# Side chain by side chain: a minibinder against an MPN domain

The starting design is a 70-residue minibinder with an N-terminal loop and three helices. Its target is an MPN domain-containing protein from a Candidatus Bathyarchaeota archaeon. Every structure and change in binding here is computed, not measured.

Target sequence: MLFKVKLNSAVLRKIFRHIKEPREQIGLLIGYLANDSLIVIDAACGEGASNDSYTVFSPGALAKVVDKIIKGKIRGNIVGWYHSHVGRGVFMSDVDVQTQLKLQQFSPYVIALVIDVVTGEFGIFSYDYRFGVVQFPEEQIEIL

Starting binder: KKLKFKNFRYDLNTNEGMLKYFLFFAAFFMPPSEAYFLFDLIMEYLNITDEERIKRLRDKLDELIEFFSQ

Predicted complex (target, then binder):
């Protein structure tokens, strides 16, 4: 990847607070591009997450994010998604790769943040036209 | 069916472009009924009442939902 990801520490704390349950959860990342860096400033976490993926992205939760962004209360837009693994490590499964590939057809700056709730480890991934899905190395990730 | 970035590139410096971008995510991550409900909430929260604007945005959501249903 040619850009650096700058991840606000408050975002990580928000995500970890919401993924503590021992099941896979999903959410959206909010941010913007500045000076060739993707700045992640917030997350839209699911409400009452369960085994049903539809409950992760409730219409009410997304409408509040849209309202805030359009009214200028939050700078940015959706720049990625995150999901959690329960003890199976930080990687992109075949389904995750297909999701990322499809998202990148419609959005030039989509990243994937994978968190393992057991280890507390995370990784950031994207799709490269030449190499497929790639993980951002630590030197391209800055915690703010 | 080749839906490329150039067909869905959104001008994120405009409210219209940002709204269409949100509609893309709704169509991608939500079943159609939930996406239409989100659409109605967005129109309500932002007080968007211009019928021509609502129609343009709804037509875009219809297009995206149809694309992902195939």
């Amino acid at each position: 990847m040619l850009f650096k990801v700058k991840l606000n520490s408050a975002v990580l704390r928000k995500i970890f607070r919401h993924i503590k349950e021992p099941r896979e959860q999903i959410g959206l990342l909010i941010g913007y591009l500045a000076n060739d860096s993707l700045i992640v400033i917030d997350a839209a976490c699911g409400e009452g997450a369960s085994n049903d993926s539809y409950t992760v992205f409730s219409p009410g939760a997304l409408a509040k994010v849209v309202d805030k962004i359009i009214k200028g209360k939050i700078r940015g837009n959706i720049v990625g998604w995150y999901h959690s693994h329960v003890g199976r490590g930080v990687f992109m499964s075949d389904v995750d790769v297909q999701t990322q590939l499809k998202l990148q057809q419609f959005s030039p700056y989509v990243i994937a943040l994978v968190i393992d709730v057991v280890t507390g480890e995370f990784g950031i991934f994207s799709y490269d036209y030449r190499f497929g899905v790639v993980q951002f190395p630590e030197e391209q990730i800055e915690i703010l | 069916k080749k839906l490329k970035f150039k067909n869905f590139r959104y001008d994120l410096n405009t409210n219209e472009g940002m709204l269409k971008y949100f509609l893309f995510f709704a169509a991608f991550f939500m079943p159609p009924s939930e996406a239409y409900f989100l659409f109605d909430l967005i129109m309500e929260y932002l007080n968007i009442t211009d019928e021509e604007r609502i129609k343009r945005l709804r037509d875009k959501l219809d297009e995206l939902i149809e694309f992902f249903s195939q």

The binder's helix 1 lays a row of aromatic side chains across a largely hydrophobic surface that includes target I78, L103 and F106. Helix 2 follows the target helix running from P59 to K71. The N-terminal loop and helix 3 both reach target F106.

## The two contact helices

Q: Does L38P disrupt the binder's association with the target?

A: Yes, the prediction is severe disruption. Binder L38, in helix 2, rests against target P59, L62 and A63, whereas the proline variant has no reliable bound pose. Proline lacks the backbone NH needed for helical hydrogen bonding, so it probably distorts the helix. The starting design remains the current lead.

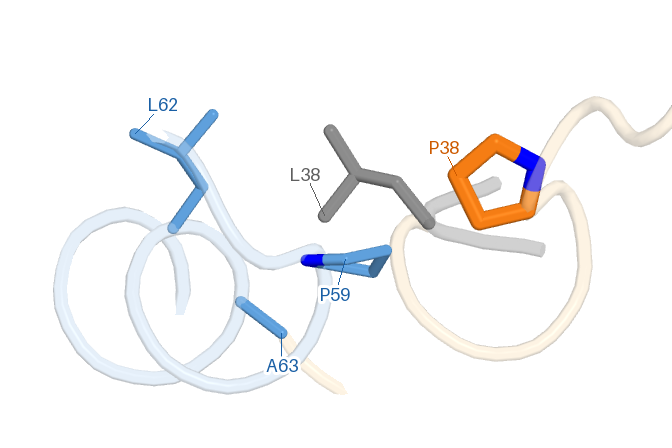
L38P, laid onto the earlier design's pose, with the old side chain gray, the new one orange, and target P59, L62 and A63 blue. Throughout, dashed lines are the polar contacts of just the one model drawn; the text goes by what most predictions agree on, which may be fewer bonds.

Q: How would F25L change the interaction with the target?

A: It would be expected to weaken it. In helix 1, binder F25 bridges target I78 and L103. With leucine there, the binder cannot be placed with confidence. Leucine is still hydrophobic, which suggests that the ring's reach or flat shape matters. F25 stays.

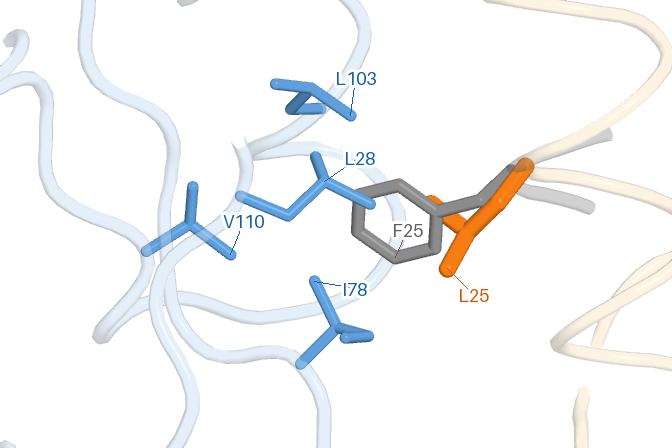
F25L among target L28, I78, L103 and V110.

## Around target F106

Q: Assuming the F5R variant were built, would it beat the current lead at binding the target?

A: Most likely, yes. Binder F5, in the N-terminal loop, lies against target F106 and P108, while arginine only grazes P108. A charged side chain may suit a loop near solvent, but the contacts do not explain the predicted gain. F5R is carried forward.

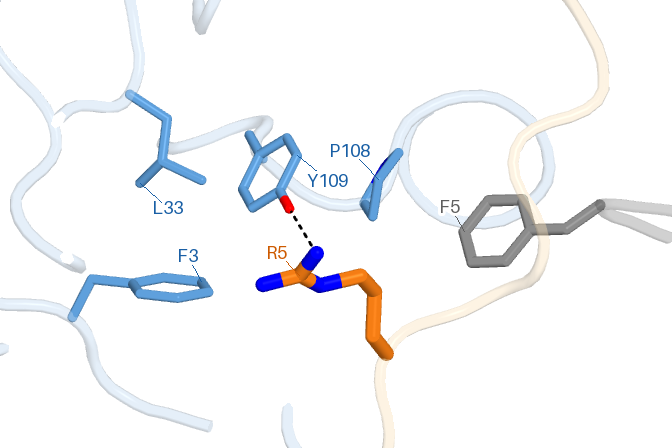
F5R, with the old binder laid onto the new pose, alongside target F3, L33, P108 and Y109.

Q: Is the F24S variant worse at binding than the current lead?

A: No, they are predicted to be comparable. Binder F24, in helix 1, touches target L103 and F106; serine keeps only F106. Binder F8 and Y21 pick up target F106 as binder F67 loses it, and F8 forms a backbone hydrogen bond with target Q105. The gains and losses may cancel, and the substitution is not kept.

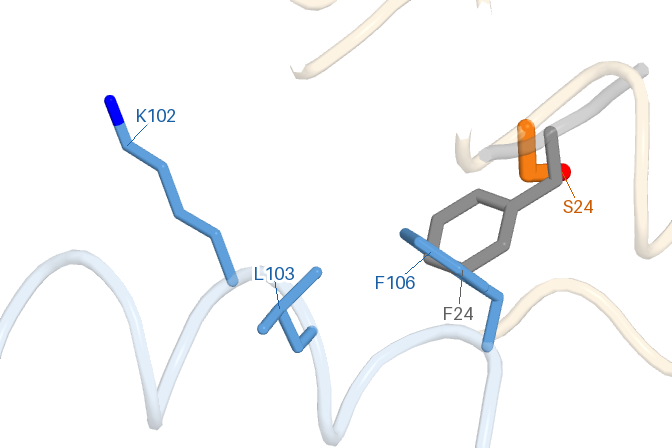
F24S beside target K102, L103 and F106.

Q: Does F28V leave binding unchanged?

A: No, predicted binding goes down. Binder F28, in helix 1, meets target T99, K102 and L103, and valine no longer reaches T99. Binder F29 takes up that contact and binder F68 gains target K102. However, binder Y21 loses its hydrogen bond to target S107, and binder L19 leaves target I70. In this design the losses seem to dominate, so the lead stands.

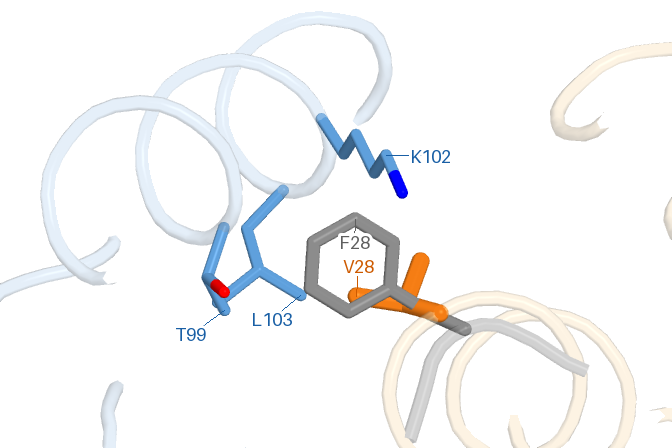
F28V facing target T99, K102 and L103.

Q: What's the likely effect of K6L?

A: A loss in binding is predicted. Binder K6, in the loop, leans on target Q105, while leucine finds no lasting partner. Lysine's long, flexible chain and charged tip may suit this polar edge better, and K6 stays.

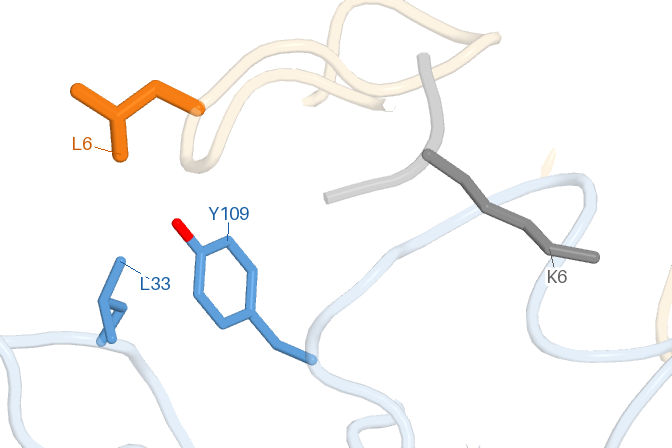
K6L, with the old binder laid onto the new pose, alongside target L33 and Y109.

## Helix 2 at target P59

Q: Does L38A disrupt association with the target?

A: No, modelled association improves. Of leucine's partners, target P59, L62 and A63, alanine keeps only P59. Elsewhere, binder F8 gains target F106 and binder F25 loses target L103. Unlike proline, alanine favors a helix, and its small size may let helix 2 settle more comfortably. L38A joins F5R in the current lead.

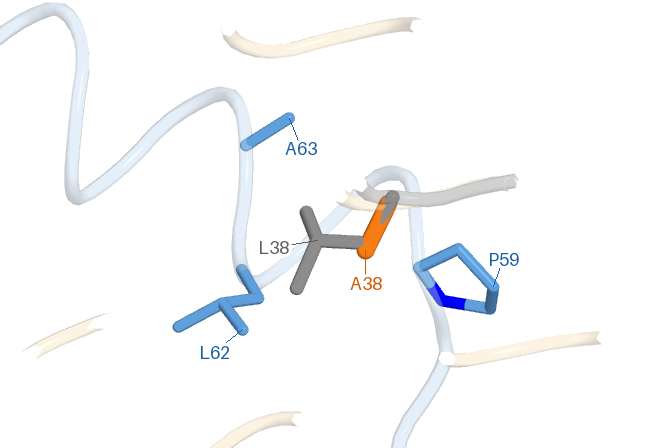
L38A opposite target P59, L62 and A63.

Q: How would L41F change the interaction?

A: It is predicted to weaken it sharply. Binder L41, in helix 2, spans target P59 and A63. Phenylalanine keeps P59 but trades A63 for target G60. The rigid ring may be too bulky for the space between the helices, and the substitution is dropped.

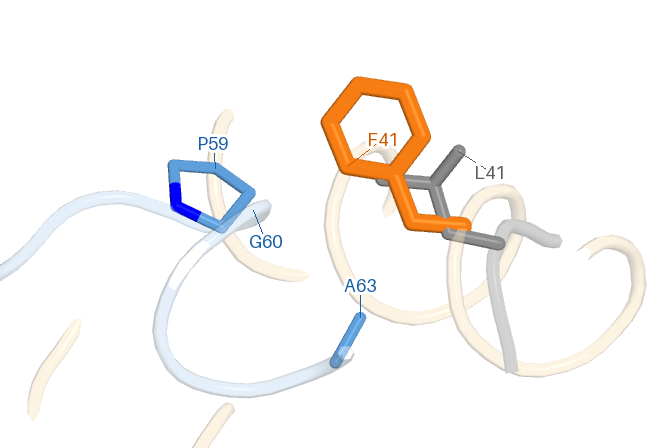
L41F near target P59, G60 and A63.

## The middle of helix 1

Q: If F24S were built on the F5R/L38A design, would it beat that lead?

A: Most likely, yes. Serine again keeps target F106 and gives up L103. In this round, binder F25 regains target L103, and binder Y21 and F25 both reach target F106, although binder L19 and F67 lose target I70 and F106, respectively. Removing one ring may make room for its neighbors. The same substitution was neutral earlier, so its predicted benefit appears to depend on L38A. F24S is carried forward.

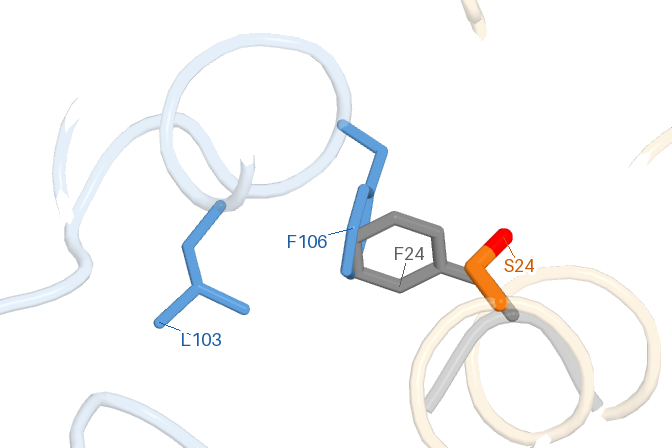
F24S with target L103 and F106.

Q: Is the A26M variant worse at binding than the current lead?

A: Yes, it is computed to be worse. Binder A26 only brushes target L62. Methionine makes fuller contact with it, and binder L19 regains target I70. Those additions do not account for the loss, though crowding might. A26 stays.

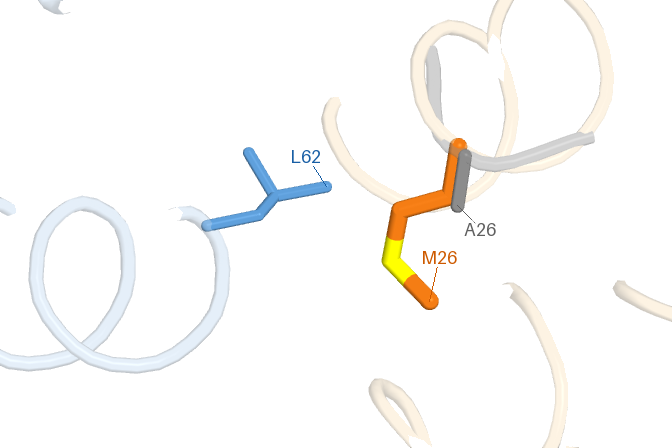
A26M next to target L62.

## Along the target helix from P59 to K71

Q: Does I42W leave binding unchanged?

A: No, predicted binding falls steeply. Binder I42, in helix 2, sits against target A63 and V66, and no dependable pose emerges with tryptophan. Its double ring is probably too large for this seam. The lead is unchanged.

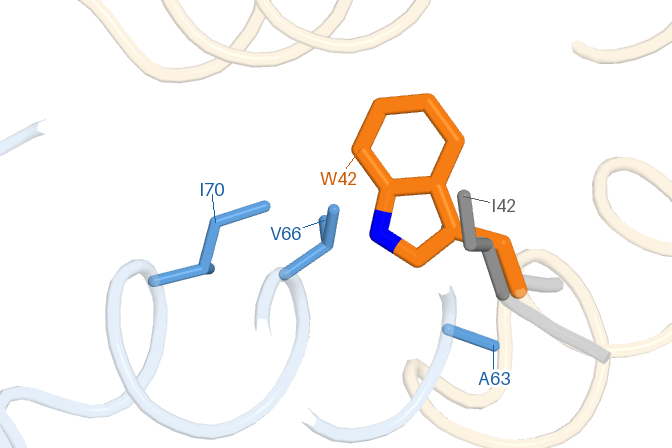
I42W beside target A63, V66 and I70.

Q: What's the likely effect of F22W?

A: A large loss in binding is expected. Binder F22, in helix 1, nestles among target V66, I69, I70, N77 and I78. Tryptophan loses I70 and N77; binder M18 picks up the latter, while binder L46 leaves target D67. The pocket seems to fit a single ring better, and F22 stays.

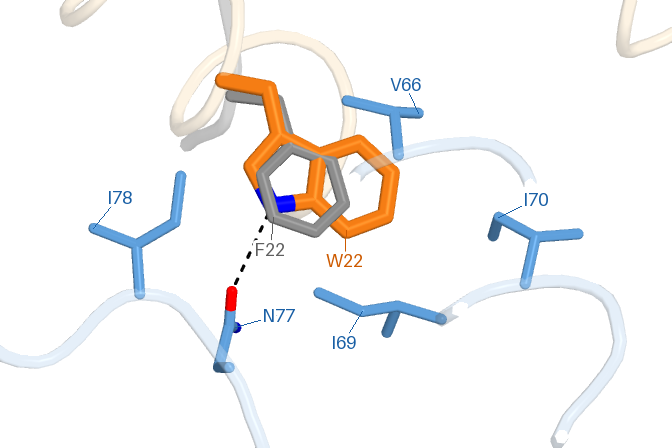
F22W among target V66, I69, I70, N77 and I78.

Q: Does I42V disrupt association?

A: Yes, modelled association weakens. Valine retains isoleucine's partners, target A63 and V66, and binder M18, Y21 and L46 gain target I69, I78 and K71, respectively. The contacts offer no clear cause, but valine may fill the seam less completely. Together with the tryptophan round, this suggests a narrow size preference. I42 stays.

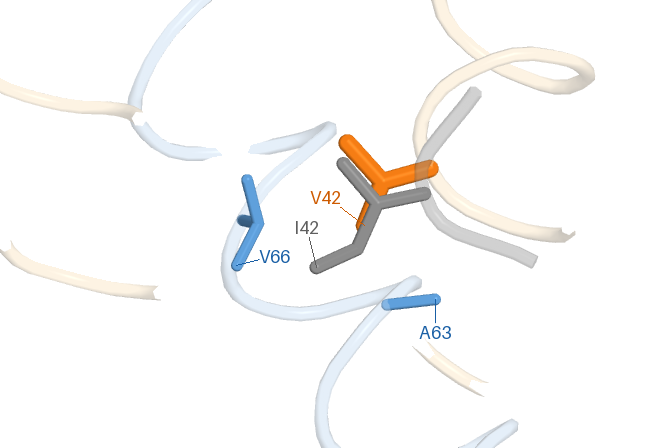
I42V against target A63 and V66.

Q: How would E34I change the interaction?

A: It would be expected to weaken it. Both side chains touch target P59 from early in helix 2. With isoleucine, binder L41 loses target A63 while binder Y21 gains target I78. Glutamate often stabilizes the start of a helix, which may be why it does better here. E34 stays.

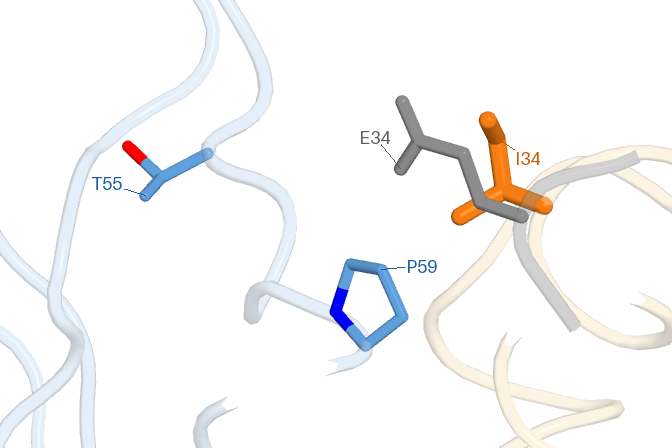
E34I near target T55 and P59.

## The patch from target K102 to F106

Q: Assuming F28V were built on the F5R/F24S/L38A design, would it beat that lead at binding?

A: Most likely, yes, and by a wide predicted margin. Valine keeps target K102 and L103 and swaps T99 for F106. Next door, binder F29 gains target W81 and a backbone-to-backbone hydrogen bond with target F57. Binder M18 shifts from target I70 to N77, while binder F22 and F25 lose target N77 and L28, respectively.

The smaller side chain may let F29 seat more deeply. F28V hurt before L38A and F24S were present, so one or both apparently change its effect. This time it is carried forward.

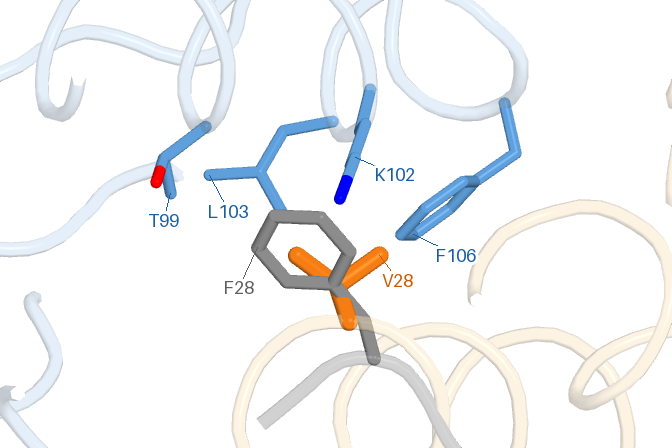
F28V with target T99, K102, L103 and F106.

Q: Is the F8Y variant worse at binding than the current lead?

A: No, the predictions are comparable. Binder F8, in the loop, lies against target Q105 and F106. Tyrosine keeps F106 and hydrogen-bonds to Q105, but between backbones, so its hydroxyl has no evident role. Binder L41 gains target P59, while binder F29 loses its hydrogen bond to target F57. F8 stays.

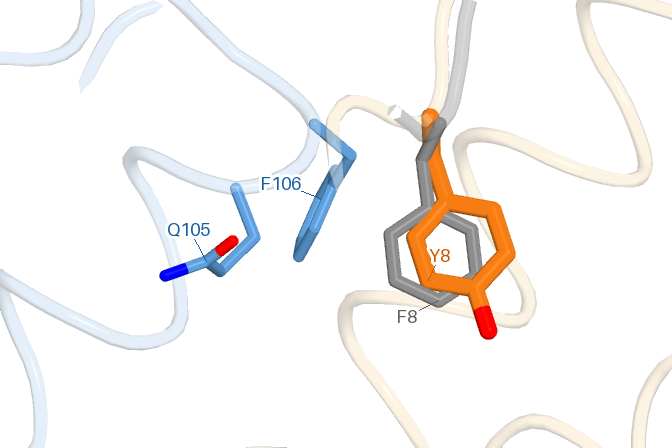
F8Y beside target Q105 and F106.

## The whole interface

The best design overall is F5R/F24S/F28V/L38A. It is predicted to bind far better than the start, and its interface is modelled with confidence.

Final binder: KKLKRKNFRYDLNTNEGMLKYFLSFAAVFMPPSEAYFAFDLIMEYLNITDEERIKRLRDKLDELIEFFSQ

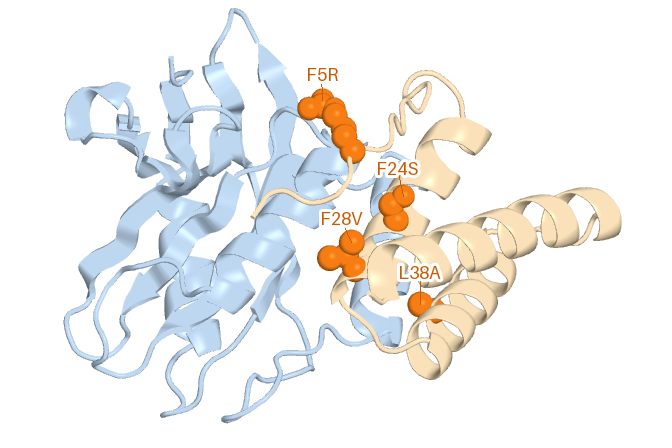
The final complex, with the target pale blue, the binder pale orange, and the side chains that differ from the start as orange spheres.

The predictions favor an aromatic core on helix 1. Binder F22 fills the pocket by target V66 and I78, binder F25 bridges target I78, L103 and F106, and binder F29 reaches target F57 and W81. Binder Y21 adds hydrogen bonds to target S107 and the I78 backbone. Beside these rings, smaller residues do best in combination: serine at binder position 24 and valine at 28, with alanine at 38.

On helix 2, the predictions favor medium-sized aliphatic side chains, L41 and I42, against target A63 and V66. At the binder's edges they prefer charged R5, K6 and E34 to the hydrophobic alternatives tried.

They argue against proline at binder position 38, extra bulk at 22, 26, 41 or 42, and trimming F25 or I42. This target appears to want well-fitted hydrophobic anchors, with neighbors small enough to let them settle.